Scientist: The target is ribonuclease HI from Pasteurella multocida: MQKQIEIFTDGSCLGNPGPGGIGVLLRYKQHEKQISAGYFLTTNNRMELRAVIEALNTLKEPCSVTLHSDSQYMKNGITKWIFNWKKNNWKASTGKPVKNQDLWIQLDQAIQRHHINWQWVKGHSGHIENEICDQLAKAGAENPTLQDVGYQPE

The starting nanobody, numbered sequentially like the target, is: QWQLVESGGGLVQAGGSLRLSCTASGFTLSKAVNGWYRQTAGNEREWVAFINRGGNTAYADSVKGRFTISRDNAKNTVYLQMNSLKPEDTAVYYCATLSYELGGKPSWGQGTPVTVSS

Modelled complex:
């Protein structure tokens, strides 16, 4: 039986584009781990994707994951767009790479290593775990130390 | 109320140097991420450099190795040292500050023009 992991994530960005951050809370039984990281130049949507990618990449083995996110962008990608993107080799109808293609490929690879039960929540719904992740993401955005590799400003 | 005031722009020949200054009043720069942007006619503002609250820095690829951002907390001032200037560096340079206390959008100065002649 796989380990049952609860994950909460949030992304934030000042200026958008601008300095951004990720916040993650991972829970296994009574154990918790928090992740906060900041990126000098990025976007809200990229931070939402990266928060999940980094959370899943922390797991050392295949897990059964309940993953909480308030990202409508990610929800639309996961539940609607990704099927055609993969069939079309990650190209938009224009023939150009889909926006944030680098992170969507990374996310797709990360979610395939685990069994993911997505829990799409309303933003700022008052749950303590979402508030923790919001604060972790904001702390990252206000003190960035990393480059968002693959981000190309328009 | 608060403001950012840029200074130090002007006309310089290619290969030359300029030092831009940005002084804040009404808020403390060290509590925020500070940066420089630039804008050429007909284009959107382009990011140049950021300095975080702890003094760590990041630069656009087009200026790495030539420009240096720094902050003097005692003077509440952010600097941009621009060396080995090229004609393509010609722009209006804007100081910006970003924090959640200021609403999360860039707070801008008035801009200081820089012209690099060939």
């Amino acid at each position: 039986m796989q380990k049952q992991i609860e994950i909460f994530t949030d992304g934030s960005c000042l200026g958008n584009p601008g300095p951004g951050g990720i916040g993650v809370l991972l829970r296994y039984k009574q154990h918790e781990k928090q992740i906060s990281a900041g990126y000098f130049l990025t976007t809200n949507n990229r931070m939402e994707l990266r928060a999940v990618i980094e959370a899943l990449n922390t797991l050392k083995e295949p897990c059964s994951v309940t993953l909480h996110s308030d990202s409508q962008y990610m929800k639309n990608g996961i539940t609607k767009w990704i099927f055609n993107w993969k069939k079309n080799n990650w190209k938009a109808s224009t023939g150009k790479p889909v926006k944030n293609q680098d992170l969507w490929i990374q996310l797709d690879q990360a979610i395939q290593r685990h069994h993911i039960n997505w829990q799409w929540v309303k933003g700022h719904s008052g749950h303590i775990e979402n508030e923790i992740c919001d604060q972790l993401a904001k702390a990252g955005a206000e003190n960035p130390t990393l480059q968002d590799v693959g981000y190309q400003p328009e | 109320q608060w403001q950012l005031v840029e200074s130090g722009g002007g006309l310089v020949q290619a290969g030359g140097s300029l030092r831009l200054s940005c002084t804040a009043s009404g808020f403390t720069l060290s509590k925020a991420v500070n940066g420089w942007y630039r804008q050429t006619a007909g284009n959107e503002r382009e990011w140049v450099a950021f300095i975080n609250r702890g003094g760590n820095t990041a630069y656009a690829d087009s200026v790495k190795g030539r420009f240096t951002i720094s902050r003097d907390n005692a003077k509440n001032t952010v600097y941009l040292q621009m060396n080995s200037l090229k004609p393509e560096d010609t722009a209006v340079y804007y100081c910006a500050t970003l924090s959640y206390e200021l609403g999360g959008k860039p707070s801008w100065g008035q801009g200081t023009p820089v012209t690099v002649s060939s």

Colleague: All structures and binding changes here are computational predictions, not observations.

Scientist: Would swapping the starting nanobody for its CDR1 mutant V33W improve predicted binding?

Colleague: No, it's a large setback. Binder V33 rests against target P19, E142 and P144, whereas the tryptophan variant cannot be placed reliably. The bulky ring probably doesn't fit there.

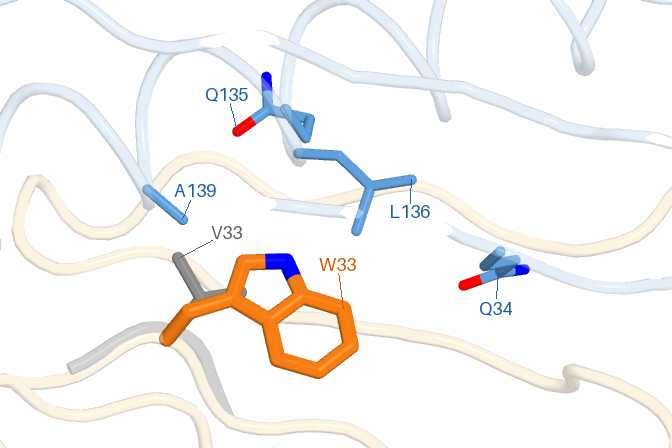
V33W near target Q34, Q135, L136 and A139, with the old binder overlaid on the new pose (old side chain gray, new orange, target blue). Dashes in these pictures mark polar contacts in a single prediction; the discussion ignores those that don't recur across predictions.

Scientist: True or false: F50E in CDR2 with L98F in CDR3 changes binding very little.

Colleague: False; predicted binding improves greatly. Binder E50 keeps target F40 but gives up P19, while binder F98 reaches target G15 and P19 as well as the L14 that leucine touched. The ring may cover this loop better, though neither mutation is tested alone. Both enter the parent sequence, on which further trials build.

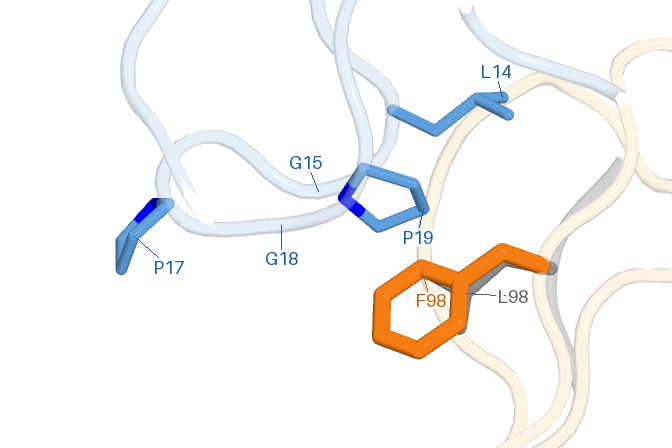
L98F beside target L14, G15 and P19.

Scientist: Characterise the outcome of E50F with P106V in CDR3.

Colleague: Greatly impaired predicted binding. Binder F50 adds target G18, P19 and L41 to F40, but V106 only grazes target G15, where proline sat snugly. Binder N52 also shifts its packing from target N143 to F40. Losing proline's rigidity may matter, but the effects can't be separated.

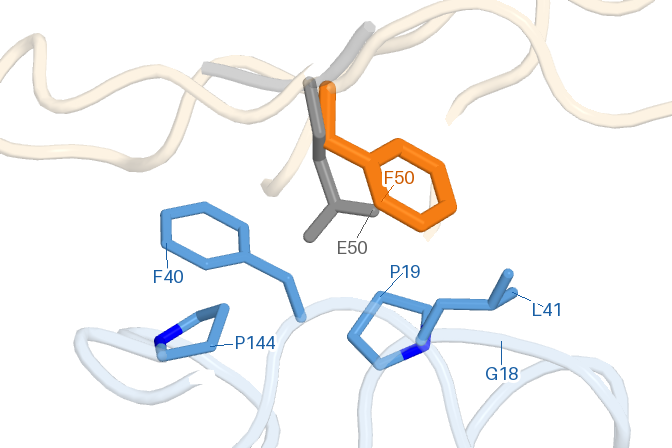
E50F beside target G18, P19, F40 and L41.

Scientist: Would Y59L in CDR2 with Y100H in CDR3 improve on the parent sequence?

Colleague: No, the prediction is a lateral change. Binder position 59 loses only a marginal touch on target Q147. Binder H100 gives up target A141 and a hydrogen bond to S12, but gains one to E142, perhaps in compensation.

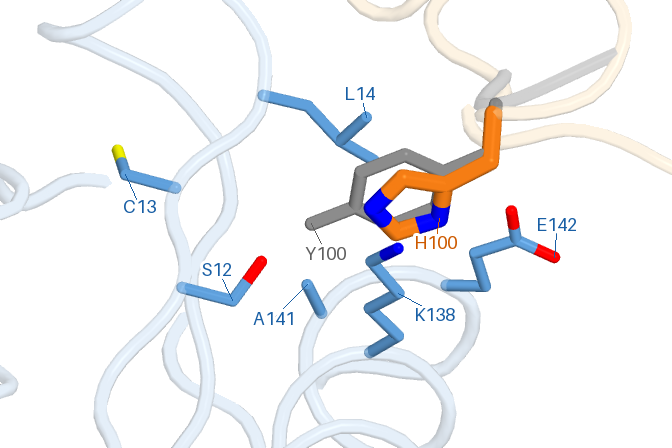
Y100H beside target S12, A141 and E142.

Scientist: True or false: R53K in CDR2 makes little difference.

Colleague: True, as modelled. Both side chains are positive and form a salt bridge with target E142. Lysine also leans against that glutamate, without evident benefit.

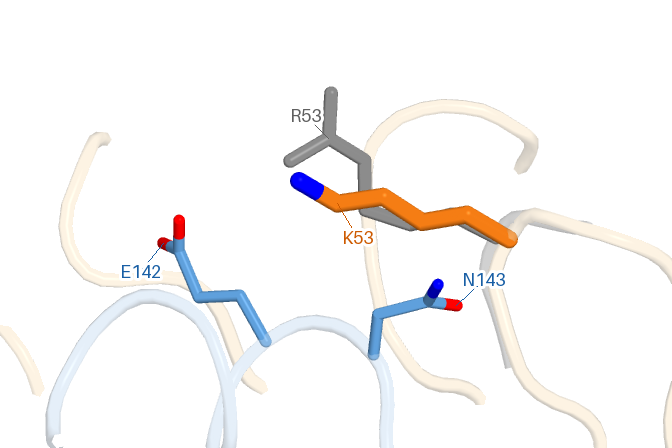
R53K beside target E142 and N143.

Scientist: How would you characterise R53K with Y100A?

Colleague: Essentially unchanged predicted binding. Binder K53 keeps the salt bridge. Alanine loses tyrosine's contacts with target S12, L14, K138 and A141, but still touches E142 and hydrogen-bonds to it through the binder backbone. That suggests the ring is dispensable here.

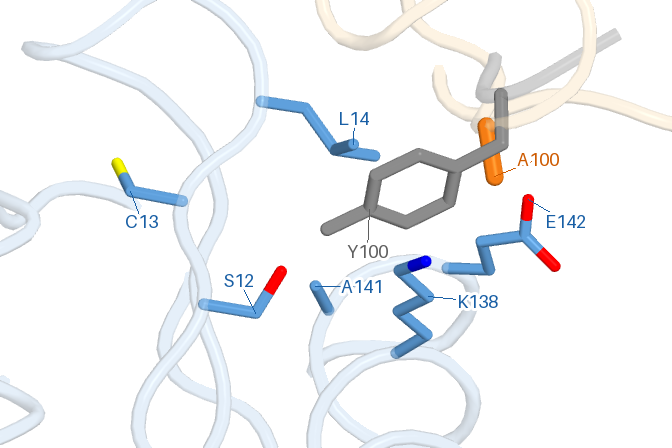
Y100A beside target S12, L14, K138, A141 and E142.

Scientist: Would G54N in CDR2 give us a better binder?

Colleague: No, it's predicted to be a sideways move. Asparagine, like glycine, only brushes target N143. Binder R53 gains a backbone hydrogen bond to that residue, but binder Y100 loses target A141, and binder E44 nears the similarly negative target E154. These shifts may cancel.

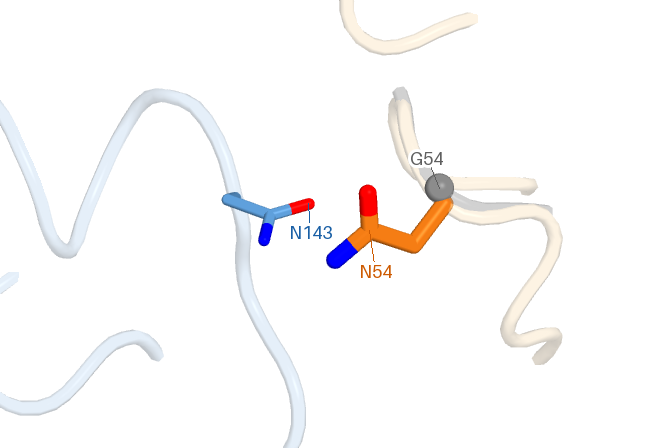
G54N beside target N143.

Scientist: True or false: combining R53K and Y100H hardly changes binding.

Colleague: False; predicted binding improves slightly, and both join the parent sequence. Binder K53 adds packing to its salt bridge with target E142, while H100 trades target S12 and A141 for another hydrogen bond to E142. Neither helped in its earlier trials, so the small gain may depend on the pairing.

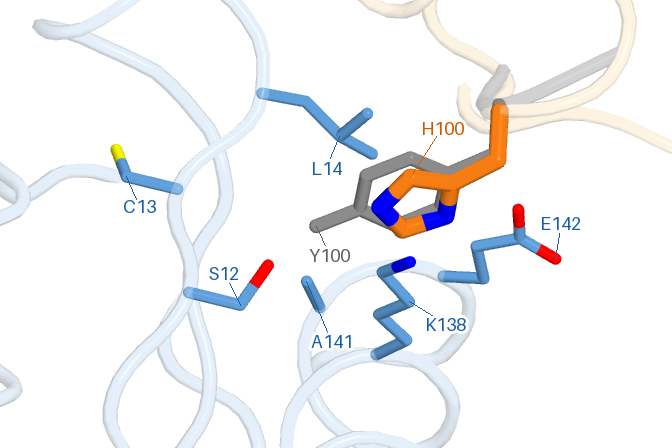
Y100H beside target S12, L14, K138 and E142.

Scientist: Characterise the effect of G54T.

Colleague: Predicted binding stays about level. Threonine scarcely reaches target N143, much like glycine, and a new backbone hydrogen bond from binder K53 to that residue brings no clear advantage.

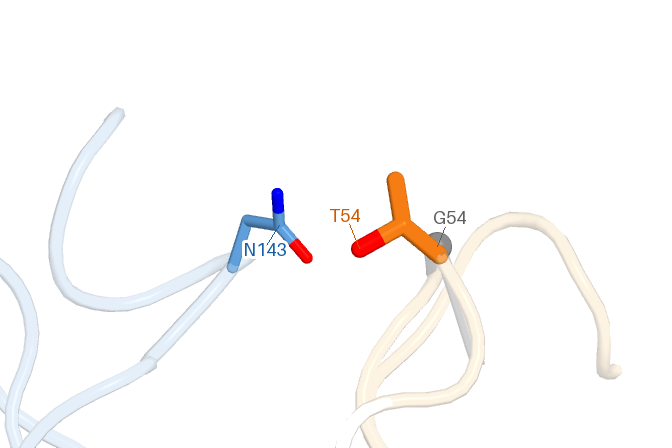
G54T beside target N143.

Scientist: Would swapping in E50W and Y59V improve our hit?

Colleague: No, a large setback is predicted. Binder E50 lay against target F40, and Y59 skimmed target Q147; now no dependable binding arrangement emerges. Tryptophan may be too large, but there are no trustworthy contacts to settle the cause.

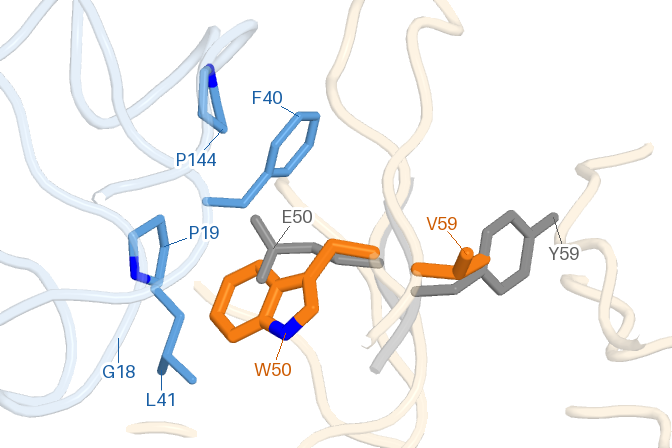
E50W and Y59V with target P19, F40 and L41.

Scientist: True or false: V33L leaves binding much as it is.

Colleague: False; predicted binding deteriorates sharply. Leucine keeps target P19 and P144 but exchanges E142 for F40. Despite some gains nearby, binder N52 loses its hydrogen bond to target N143 and its packing against P144, and binder F98 loses target G15. As with tryptophan, extra bulk seems to disturb the fit.

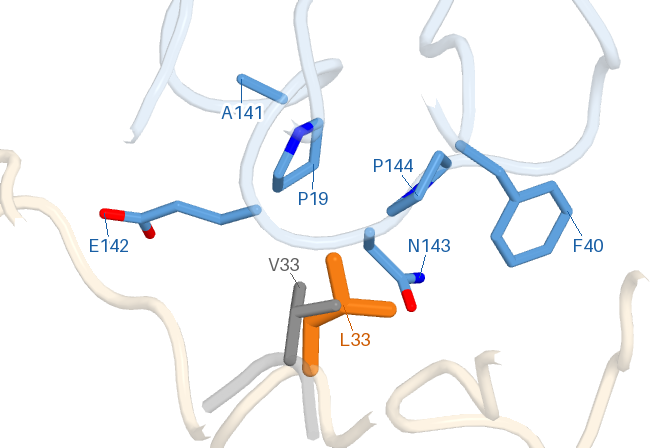
V33L beside target P19, F40, E142 and P144.

Scientist: Characterise the outcome of S99W with G104I, both in CDR3.

Colleague: Severely impaired binding, by prediction. Binder position 99 still hardly meets target L14 and E142, and position 104 keeps its backbone hydrogen bond with target G15. However, binder K53 loses its salt bridge, and H100 loses target L14 and K138. The larger residues may reshape the loop.

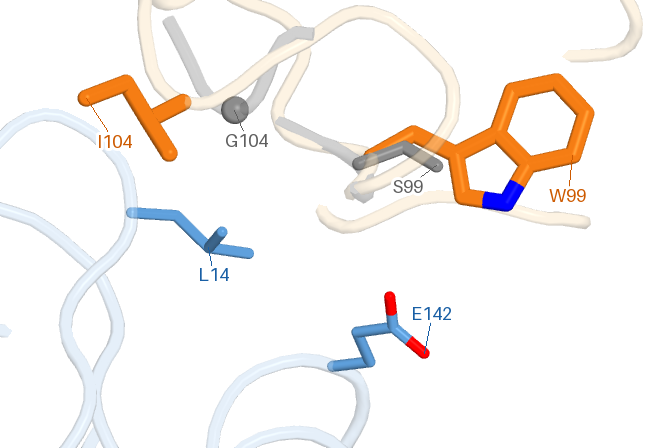
S99W and G104I with target L14 and E142.

Scientist: Would K53N with G54S improve on the parent sequence?

Colleague: No, it's a predicted setback. Binder N53 hydrogen-bonds to the backbone of target E142 and touches N143, to which binder S54 also hydrogen-bonds. But the salt bridge disappears, and these neutral contacts apparently don't replace it.

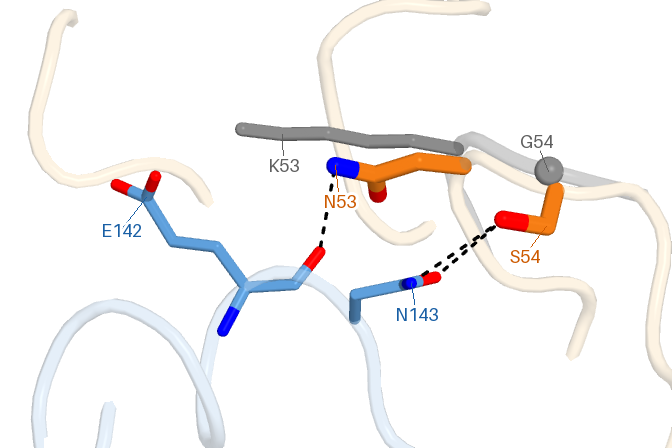
K53N and G54S beside target E142 and N143.

Scientist: True or false: N52G in CDR2 has little effect.

Colleague: False; predicted binding improves slightly, and the mutation is kept. Glycine surrenders hydrogen bonds to target N143 and P144, and binder V33 loses P144 too. In return, the backbones of binder K53 and G54 hydrogen-bond to target E142 and N143 respectively, and binder N56 meets target F40. Removing the side chain may let CDR2 settle closer.

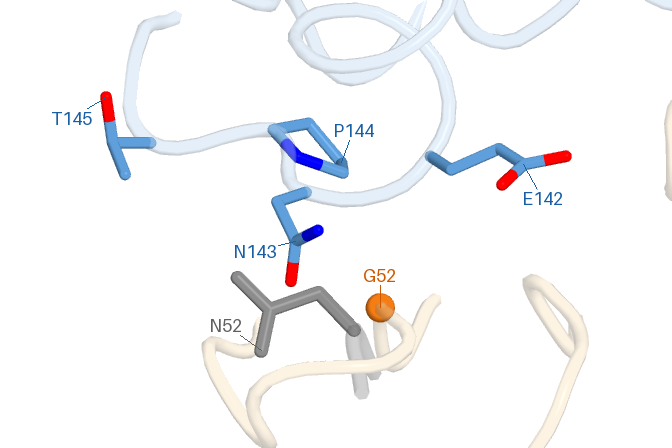
N52G beside target E142, N143 and P144.

Scientist: How would you characterise G54N with H100Y?

Colleague: Improved predicted binding, so both are carried forward. Binder N54 now nestles against target N143 and hydrogen-bonds to the backbone of N143 and P144; binder N56 also bonds to the latter. Binder Y100 regains target A141 but loses histidine's side-chain bond to E142. G54N was neutral earlier, so G52 may have made room for it, though this trial doesn't isolate its contribution.

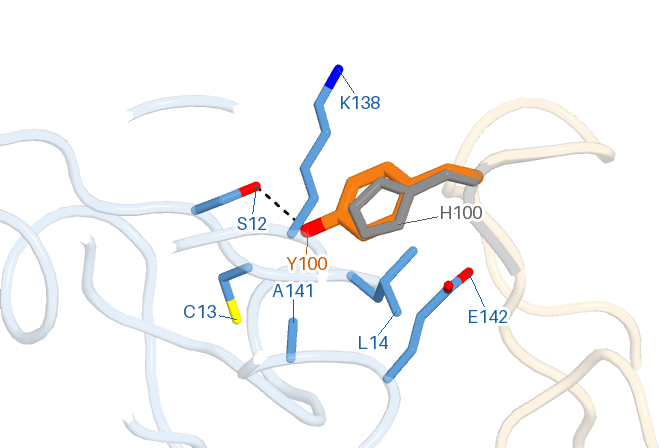
H100Y beside target S12, L14, A141 and E142.

Scientist: Would swapping in E50F and K53R improve our hit?

Colleague: No, it's modelled as a lateral change. Arginine preserves lysine's contacts with target E142. Binder F50 adds target P19 and L41, while binder N56 loses its bond to target P144 and binder P106 loses target G15. Phenylalanine is tolerated here, which suggests its earlier setback involved P106V or the surrounding sequence.

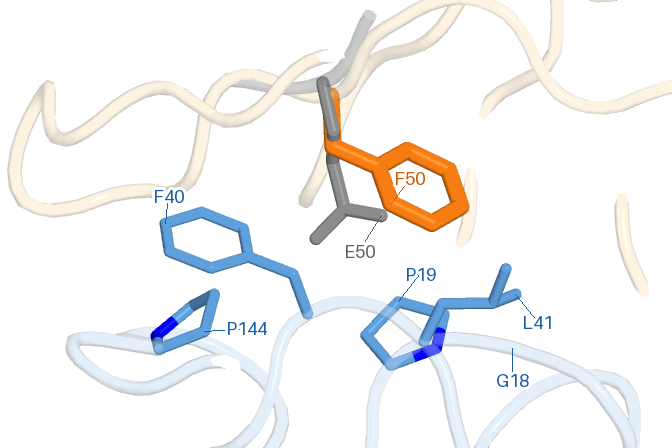
E50F beside target P19, F40, L41 and P144.

Scientist: True or false: T57W in CDR2 with Y100T changes binding very little.

Colleague: False; predicted binding deteriorates. Binder position 57 only grazes target F40 either way. Binder T100 loses target S12 and A141 and gains a hydrogen bond to E142. Histidine made that trade harmlessly, so the contacts don't explain the decline.

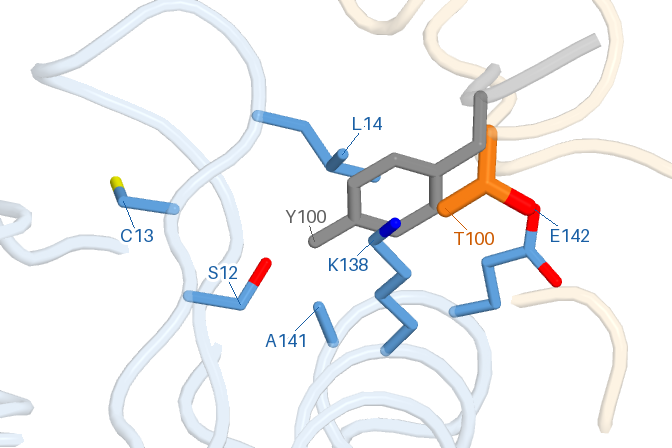
Y100T beside target S12, L14, A141 and E142.

Scientist: Which design comes out best overall?

Colleague: The one carrying F50E, N52G, R53K, G54N and L98F. It is predicted to bind far better than the start, with a confidently modelled interface: QWQLVESGGGLVQAGGSLRLSCTASGFTLSKAVNGWYRQTAGNEREWVAEIGKNGNTAYADSVKGRFTISRDNAKNTVYLQMNSLKPEDTAVYYCATFSYELGGKPSWGQGTPVTVSS

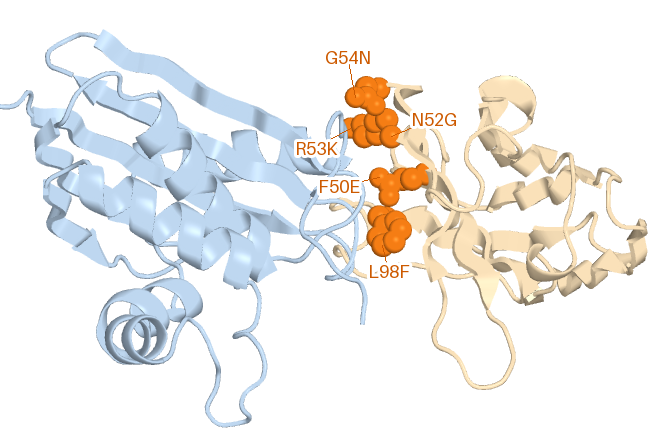
The final complex, with the target pale blue, the binder pale orange and side chains that differ from the start as orange spheres.

Scientist: So what does this target want from a binder?

Colleague: Around target E142 to P144, the predictions favor a compact valine at binder position 33, a positive side chain at 53, and glycine at 52 together with asparagine at 54, allowing several backbone hydrogen bonds. Across target L14, G15 and P19, they favor a CDR3 with aromatic F98, introduced alongside E50, and with G104 and P106 retained. Binder position 50, against target F40, can take glutamate or phenylalanine depending on context. Binder Y100 makes broad contacts, but histidine and alanine can be tolerated, and its backbone bond to target E142 persists in every substitution.

The predictions argue against enlarging binder position 33. From paired mutations only, they also discourage removing the charge at 53, replacing G104 or P106, and placing tryptophan at 50, 57 or 99.